# A minibinder for a bacterial response regulator domain

A glutamate on one of the target's helices meets the very start of the binder's chain, hydrogen bonding to its first few residues. The target is a bacterial response regulatory domain-containing protein, and the binder is an 89-residue helical minibinder. All structures and binding changes here are computed predictions, with none measured in a lab.

Target sequence: MGRFFHDHKVSDALRLLCIDNDPANRRLIAEYANILNWSVCLPADLASAKSLAREHTFNAIVMDRDLGADVVGTDIMRELRDGDGPNADTPFLMCTGRQWEEIAAEVQALNLGAYLQKPVSLARFEEAILSILDEQVFYPSNDSVC

Starting binder: SFVLFILLYLQEEAEVAKESYIAAGIDDEDAIREAIKERLLDAMREVYDDEDDPDFKILAIQIALQNVAEDREFNLDAQEIWDEFLRRR

The predicted pose of the binder on its target:
Amino acid sequence: MGRFFHDHKVSDALRLLCIDNDPANRRLIAEYANILNWSVCLPADLASAKSLAREHTFNAIVMDRDLGADVVGTDIMRELRDGDGPNADTPFLMCTGRQWEEIAAEVQALNLGAYLQKPVSLARFEEAILSILDEQVFYPSNDSVC
Amino acid sequence: SFVLFILLYLQEEAEVAKESYIAAGIDDEDAIREAIKERLLDAMREVYDDEDDPDFKILAIQIALQNVAEDREFNLDAQEIWDEFLRRR
């Protein structure tokens, strides 16, 4: 048996939405999902992302914090949580280039399920998603938060 | 997948460099670390130069380097190597 990610059948039902305006990061997440045998929607623009989030329920949403000049990912998260749509209870994972110290208060005040600093490793991506699906937070608990 | 390839490739290159020095009877930890660093820089350059989608490749190379540097047996500073890679490319 290889590493834990080799046992893909436990995770076959997972469906993710990734909202990120960086094509390289979207491709990285696509490759990770393929390795993990997870399904992921990777819309290239915000209108498509919002349409998917209004029409489909996802197990988790991976959200870039900085989506453009006037668009902040946490505003989209609030819109989805406050609405009557299918993702009002969906856990969010923030994926950002920002340091934990810069955004910890924002992440915690908004009760975001997880934070991942870019570049995102496969191991941290898998661990963070599985943690928030198990109703656990995933912050930089071992190194930065303590 | 390209991500899996480069993860395994950099790990292999670090191991080859270390084993090569040990086989030559070199036990100087600083010399071994520099040999690993140079071999990794060469491998990272090779992957980068063989490009489709260079933005994605630089991201994947950075992640693979961080993964190798987590292996304490190599005693590497990932940021040092990354900064040197960016300077050389």

That glutamate is Glu31, and its partners are the binder's Ser1 and the backbone of Phe2 and Val3. Nearby, binder Leu4 rests on target Ile35, and binder Asp53 forms a salt bridge with target Arg27. The binder's helix 3 lays Phe56, Leu59, Gln62 and Ile63 across a patch built around the target's Leu28 and Pro119.

Every swap is in the binder. Each variant is made from, and compared with, the working design, which is the starting binder until a variant improves on it.

## The contact face of binder helix 3

What happens with K37R/F56Y/L59S/N67D? The variant is predicted to bind far more weakly, with no reliable placement on the target. Phe56 originally lies against the target's Arg27, Leu28 and Glu31, and Leu59 against Ala24, Leu28 and Pro119, while Lys37 and Asn67 have no regular partner. Making the contact face more polar is a plausible cause, though the four swaps cannot be separated here.

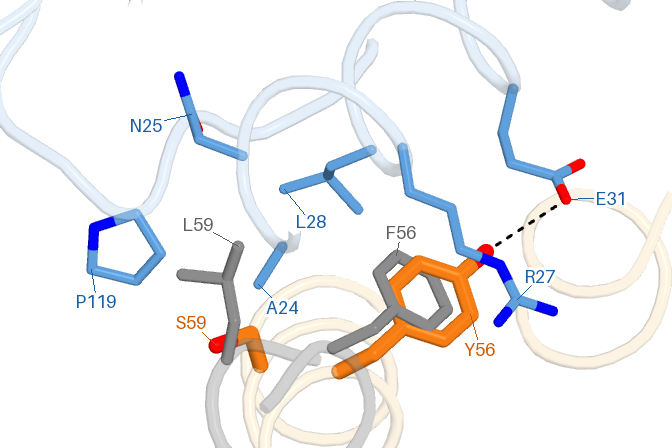
F56Y and L59S near target Arg27, Leu28, Glu31 and Pro119, with old side chains in gray, new ones in orange and target residues in blue. The close-ups each come from a single predicted structure, whose polar contacts are dashed; only those that persist from model to model count as bonds in the text.

How does Q66F fare alone? It comes out far behind in the prediction. Gln66, further along helix 3, only grazes the target's Pro119. Aromatic rings often sit well against proline, but this variant finds no convincing binding position, so the ring may not fit these surroundings.

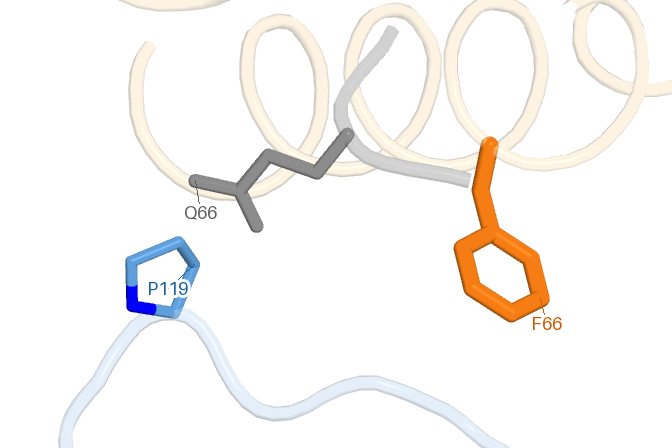
Q66F beside target Pro119, with the variant overlaid on the earlier design's pose.

What about F2M/L59V/Q62T/I63K? Predicted binding is much weaker, and the complex becomes uncertain. Besides replacing Phe2, these swaps shorten two side chains that touch the target's Pro119. They also put a charge where Ile63 lies against Leu28, Pro119, Val120 and Ser121. Burying lysine there could be costly, but it is only one suspect.

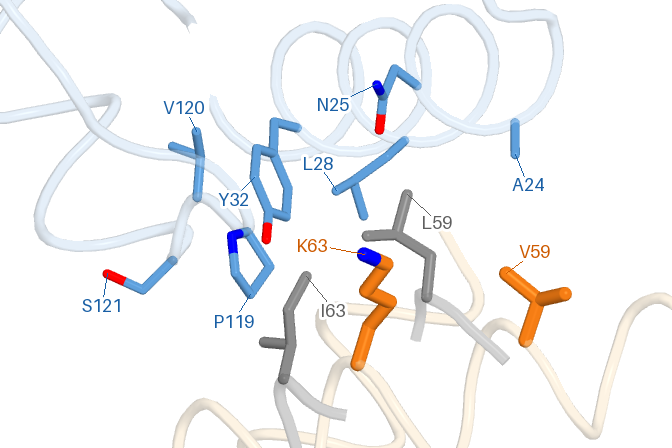
I63K and L59V near target Ala24, Leu28, Pro119, Val120 and Ser121.

And F2L/L59A/Q62A/I63H, at the same positions? This set also falls far behind in the prediction, without a dependable pose. Alanines at 59 and 62 offer the target's Pro119 much less surface, and histidine brings a polar ring to the Leu28 patch. Lost nonpolar contact may again be responsible.

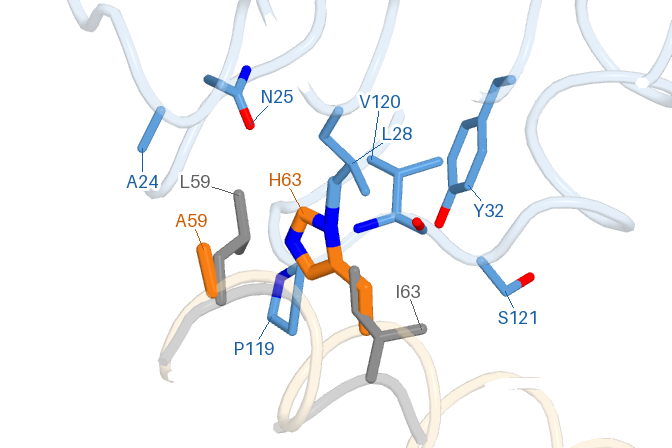
I63H and L59A near target Leu28, Tyr32 and Pro119.

## The binder's amino terminus

Does S1A make a difference? The prediction is essentially unchanged, and the starting binder stays in place. Alanine gives up serine's hydrogen bond to the target's Glu31 and merely brushes that residue, while binder Ile63 loses touch with Val120 and Ser121. The hydrogen bond appears dispensable, perhaps because the neighboring backbone also engages Glu31.

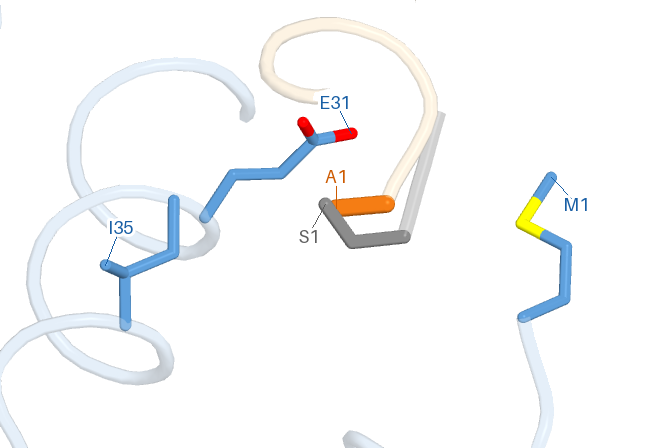
S1A with target Met1, Glu31 and Ile35.

Where does S1L land? It is predicted to bind more weakly. Leucine exchanges the hydrogen bond to Glu31 for contact with the target's Ile35. Since alanine does without that bond at no clear cost, leucine's bulk is the likelier problem.

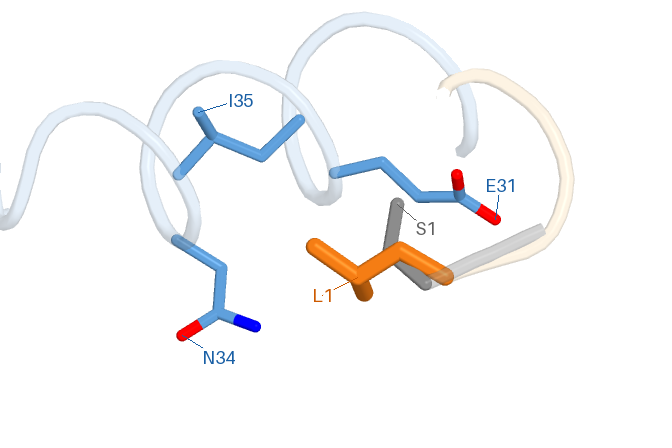
S1L with target Glu31, Asn34 and Ile35.

## Around binder Leu59

What does L59T do by itself? It leaves the design far behind in the prediction, with no trustworthy pose. Leu59 spans the target's Ala24, Leu28 and Pro119, linking a helix to a loop. Threonine is shorter, partly polar and less suited to a helix, so it probably cannot fill that role.

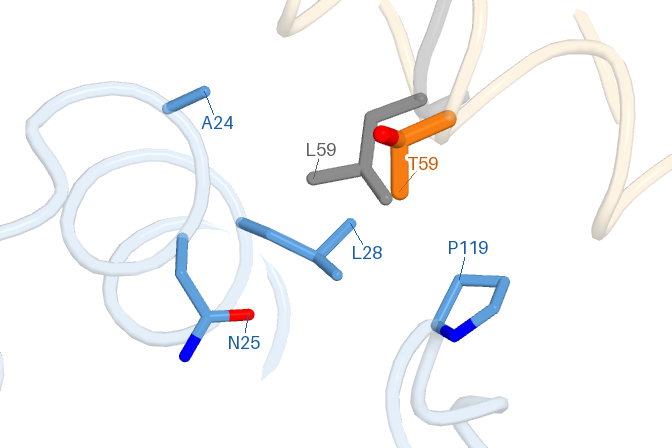
L59T among target Ala24, Asn25, Leu28 and Pro119.

How about L59S, this time alone? Again the variant is predicted to bind far more weakly, and its position is unresolved. Serine offers even less carbon to the same nonpolar patch. This swap would be enough to account for the first variant's result, which therefore says little about its other swaps.

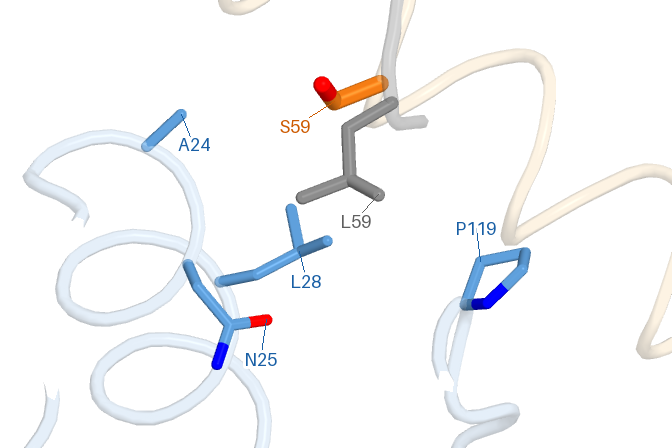
L59S among target Ala24, Asn25, Leu28 and Pro119.

What follows from L4W/F56Q/L59Y/Q62K? Predicted binding drops steeply, and no clear complex forms. Larger rings replace the leucines facing the target's Ile35 and Leu28, glutamine removes the ring at 56, and lysine adds a charge by Pro119. Crowding and lost nonpolar contact are both possible explanations.

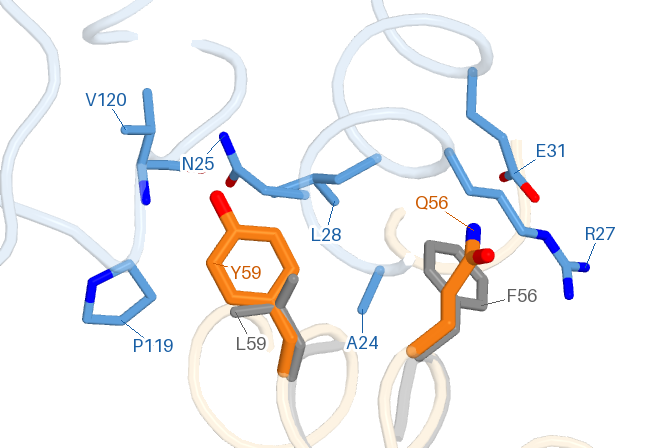
F56Q and L59Y near target Arg27, Leu28, Glu31 and Pro119, overlaid on the earlier design's pose.

## Further along binder helix 3

How does I63A/Q66F/D77N/A78G compare? It is predicted to bind more tightly and becomes the working design. Ala63 keeps only the target's Leu28 from isoleucine's broader footprint, while Phe66 now rests against Pro119. Elsewhere, binder Val3 reaches Leu28, Leu7 reaches Leu122 and Leu59 reaches Asn25. Positions 77, in a loop, and 78, in helix 4, have no consistent contact before or after.

Because Q66F alone does so poorly, its effect evidently depends on its company. Positions 63 and 66 are about a helical turn apart, so shrinking one may make room for the other, although no single swap can be credited.

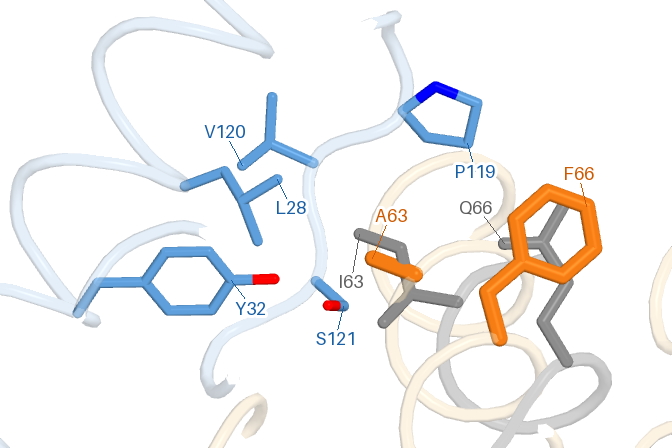
I63A and Q66F near target Leu28, Pro119, Val120 and Ser121.

What does A64V bring? It comes out ahead in the prediction and is carried forward. Neither residue at this helix 3 position has a lasting target contact, and the new Val3–Leu28 and Leu7–Leu122 contacts disappear. The contacts do not explain the gain, though valine might fill space within the binder.

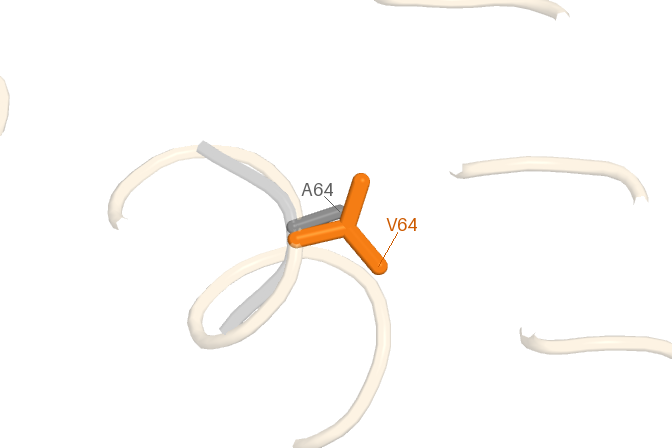
A64V, with no target residue close enough to be drawn.

## Facing the target's Arg27 and Glu31

What comes of F2H/L7M/D53K/A60M? The variant is predicted to bind much more weakly. The methionines turn glancing contacts into fuller ones, Met7 with the target's Leu122 and Met60 with Leu28, and binder Val3 gains Ile35. However, positions 2 and 3 lose their backbone hydrogen bonds to Glu31, and Lys53 puts a positive charge in place of Arg27's salt-bridge partner. The polar losses seem to outweigh the added packing.

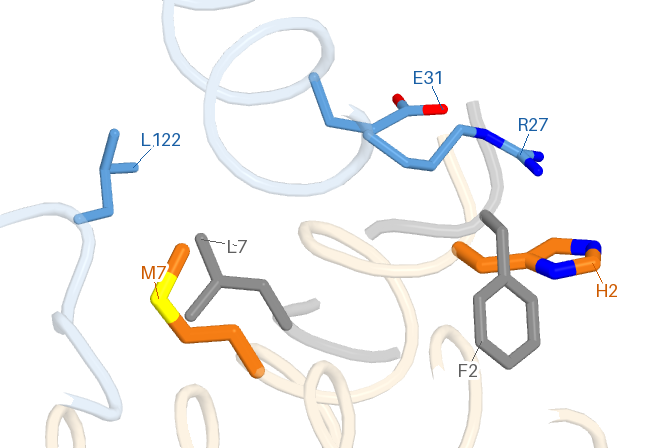
F2H and L7M with target Arg27, Glu31 and Leu122.

What is the effect of V3Q? It trails far behind in the prediction, with no settled placement. In the working design, Val3 at the start of helix 1 bonds to the target's Glu31 through its backbone and nestles against Glu31 and Tyr32. Glutamine has the same backbone, so its longer, polar side chain is the probable misfit.

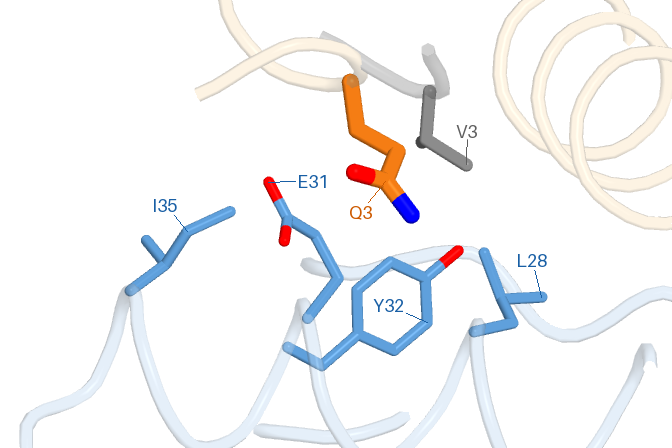
V3Q near target Leu28, Glu31, Tyr32 and Ile35.

How does F56Y do on its own? Predicted binding is weaker. Tyrosine keeps phenylalanine's contacts with the target's Ala24, Arg27 and Leu28 but trades packing against Glu31 for a hydrogen bond, while binder Val3 picks up Ile35. The new bond may not repay the cost of taking a hydroxyl out of water, or it may disturb how Glu31 meets helix 1.

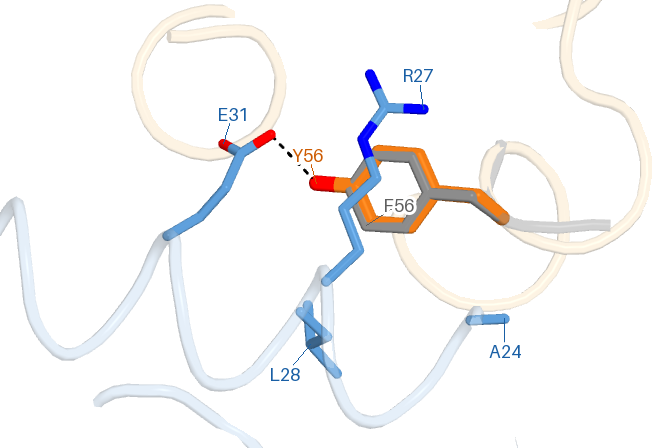
F56Y with target Ala24, Arg27, Leu28 and Glu31.

## Binder helix 4, helix 3 and the loop at Asp53

And the same chemical change in helix 4, F85Y? This variant is predicted to bind more tightly and takes over as the working design. Neither ring makes a regular contact with the target, so the interface offers no explanation. An effect on the binder's own fold is possible.

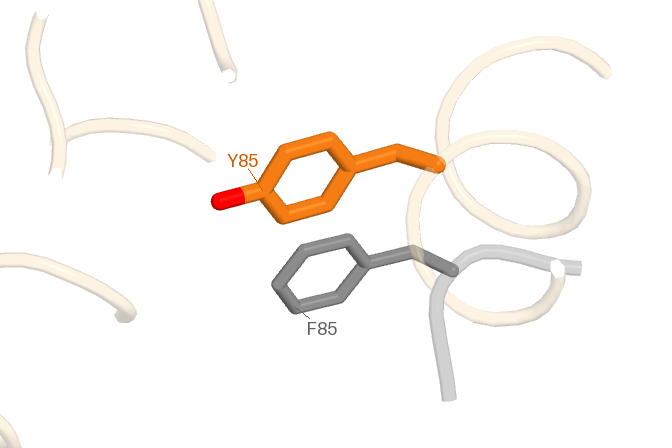
F85Y, with no target residue near enough to be shown.

What happens with A63M? It comes out far behind in the prediction. Methionine leaves the target's Leu28 and reaches Pro119, Val120 and Ser121, much as the original isoleucine did. Meanwhile, binder Gln62 and Phe66 both lose Pro119, and Leu59 loses Asn25. The long side chain seems to displace its neighbors, supporting the idea that position 63 should be small when Phe66 is present.

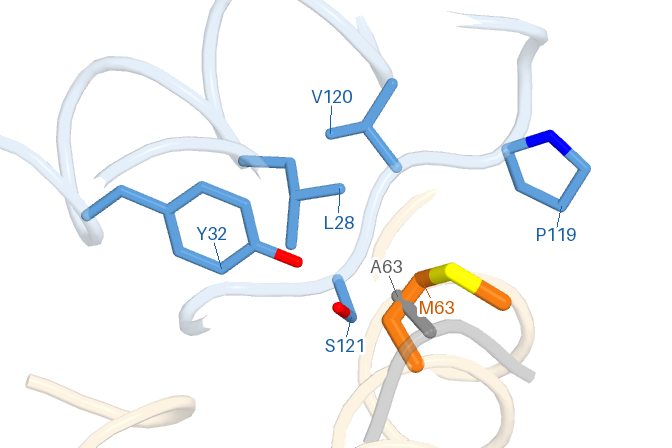
A63M near target Leu28, Pro119, Val120 and Ser121.

How does D53W turn out? The design is predicted to bind far more weakly, and its pose is no longer credible. Asp53, in a loop, pairs with the target's Arg27. Tryptophan can stack against arginine, but here it apparently cannot stand in for the negative charge.

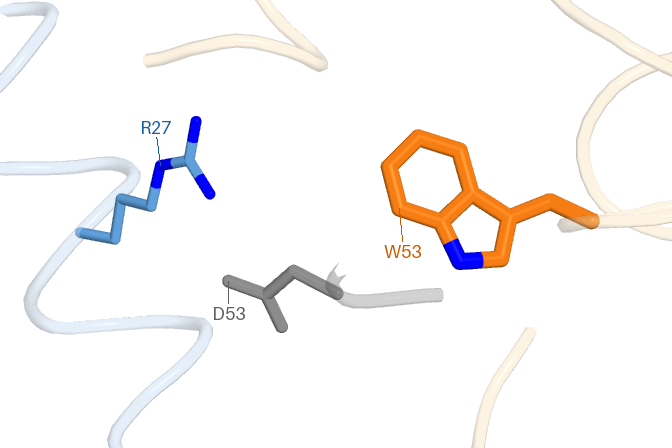
D53W beside target Arg27, overlaid on the earlier design's pose.

What about F56L? It falls well behind in the prediction, a large loss that leaves the complex undefined. Leucine is still nonpolar but lacks the broad, flat face that Phe56 presents to the target's Ala24, Arg27, Leu28 and Glu31. Tyrosine's milder loss suggests that the ring itself matters.

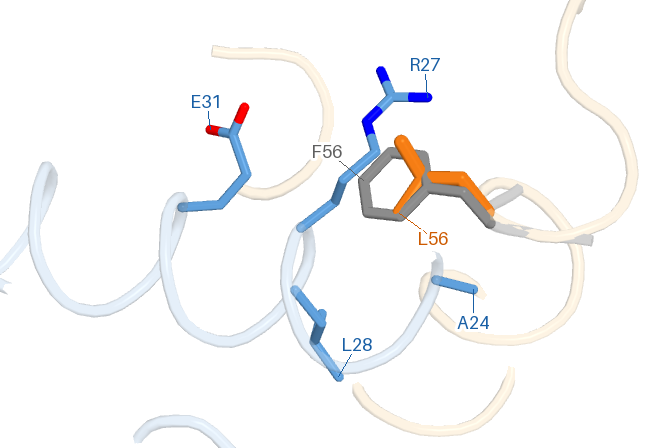
F56L with target Ala24, Arg27, Leu28 and Glu31.

And D53L? Predicted binding is again much weaker, with no secure placement. Leucine is close to aspartate in shape but cannot form a salt bridge with the target's Arg27. Together with the tryptophan result, this points to the missing charge more than to size.

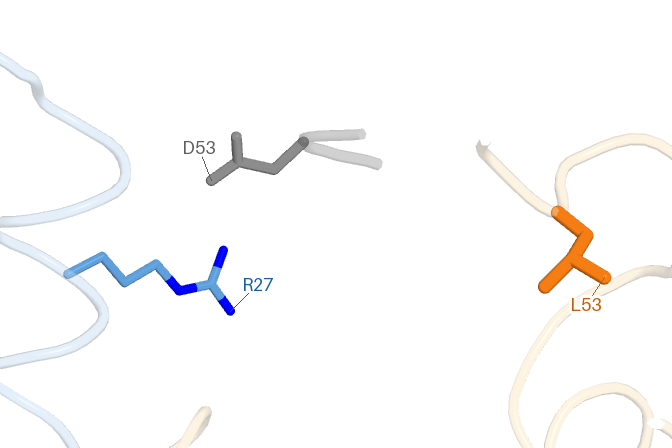
D53L beside target Arg27, overlaid on the earlier design's pose.

## The complete interface

The best design overall carries I63A/A64V/Q66F/D77N/A78G/F85Y. It is predicted to bind far more tightly than the starting binder, with a confidently modelled interface.

Final binder: SFVLFILLYLQEEAEVAKESYIAAGIDDEDAIREAIKERLLDAMREVYDDEDDPDFKILAIQAVLFNVAEDREFNLNGQEIWDEYLRRR

Two unchanged binder residues also have contacts that are absent at the start. Asn67 touches the target's Ser121 and hydrogen bonds to the backbone of Leu122 and Ala123, while Glu70 hydrogen bonds to Ser121 and forms a salt bridge with Arg124.

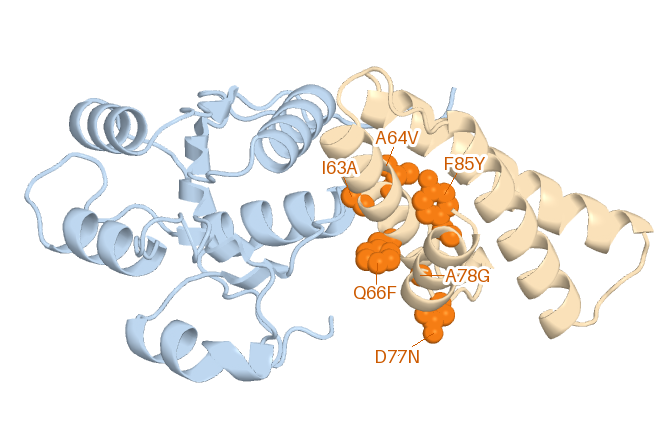
The final complex, with the target in pale blue, the binder in pale orange and side chains that differ from the start as orange spheres.

The predictions favor a nonpolar center with polar anchors around it. On the binder, that means phenylalanine at 56 and leucine at 59 over the target's Leu28, and a small residue at 63 alongside phenylalanine at 66, which joins Gln62 against Pro119. At one edge, they favor aspartate at 53 opposite Arg27, a small first residue, and a compact valine at 3, with the backbone at the start of helix 1 bonded to Glu31. Leu4 against Ile35 and the polar Asn67 and Glu70 complete the modelled interface, though none is tested alone. Away from the target, Val64 and Tyr85 are also favored.

The predictions argue against small polar residues at 59, a hydroxyl or a missing ring at 56, glutamine at 3, bulk at 1, a long side chain at 63 beside Phe66, and losing the negative charge at 53. An added contact is not reliably a gain, particularly when it displaces an existing one.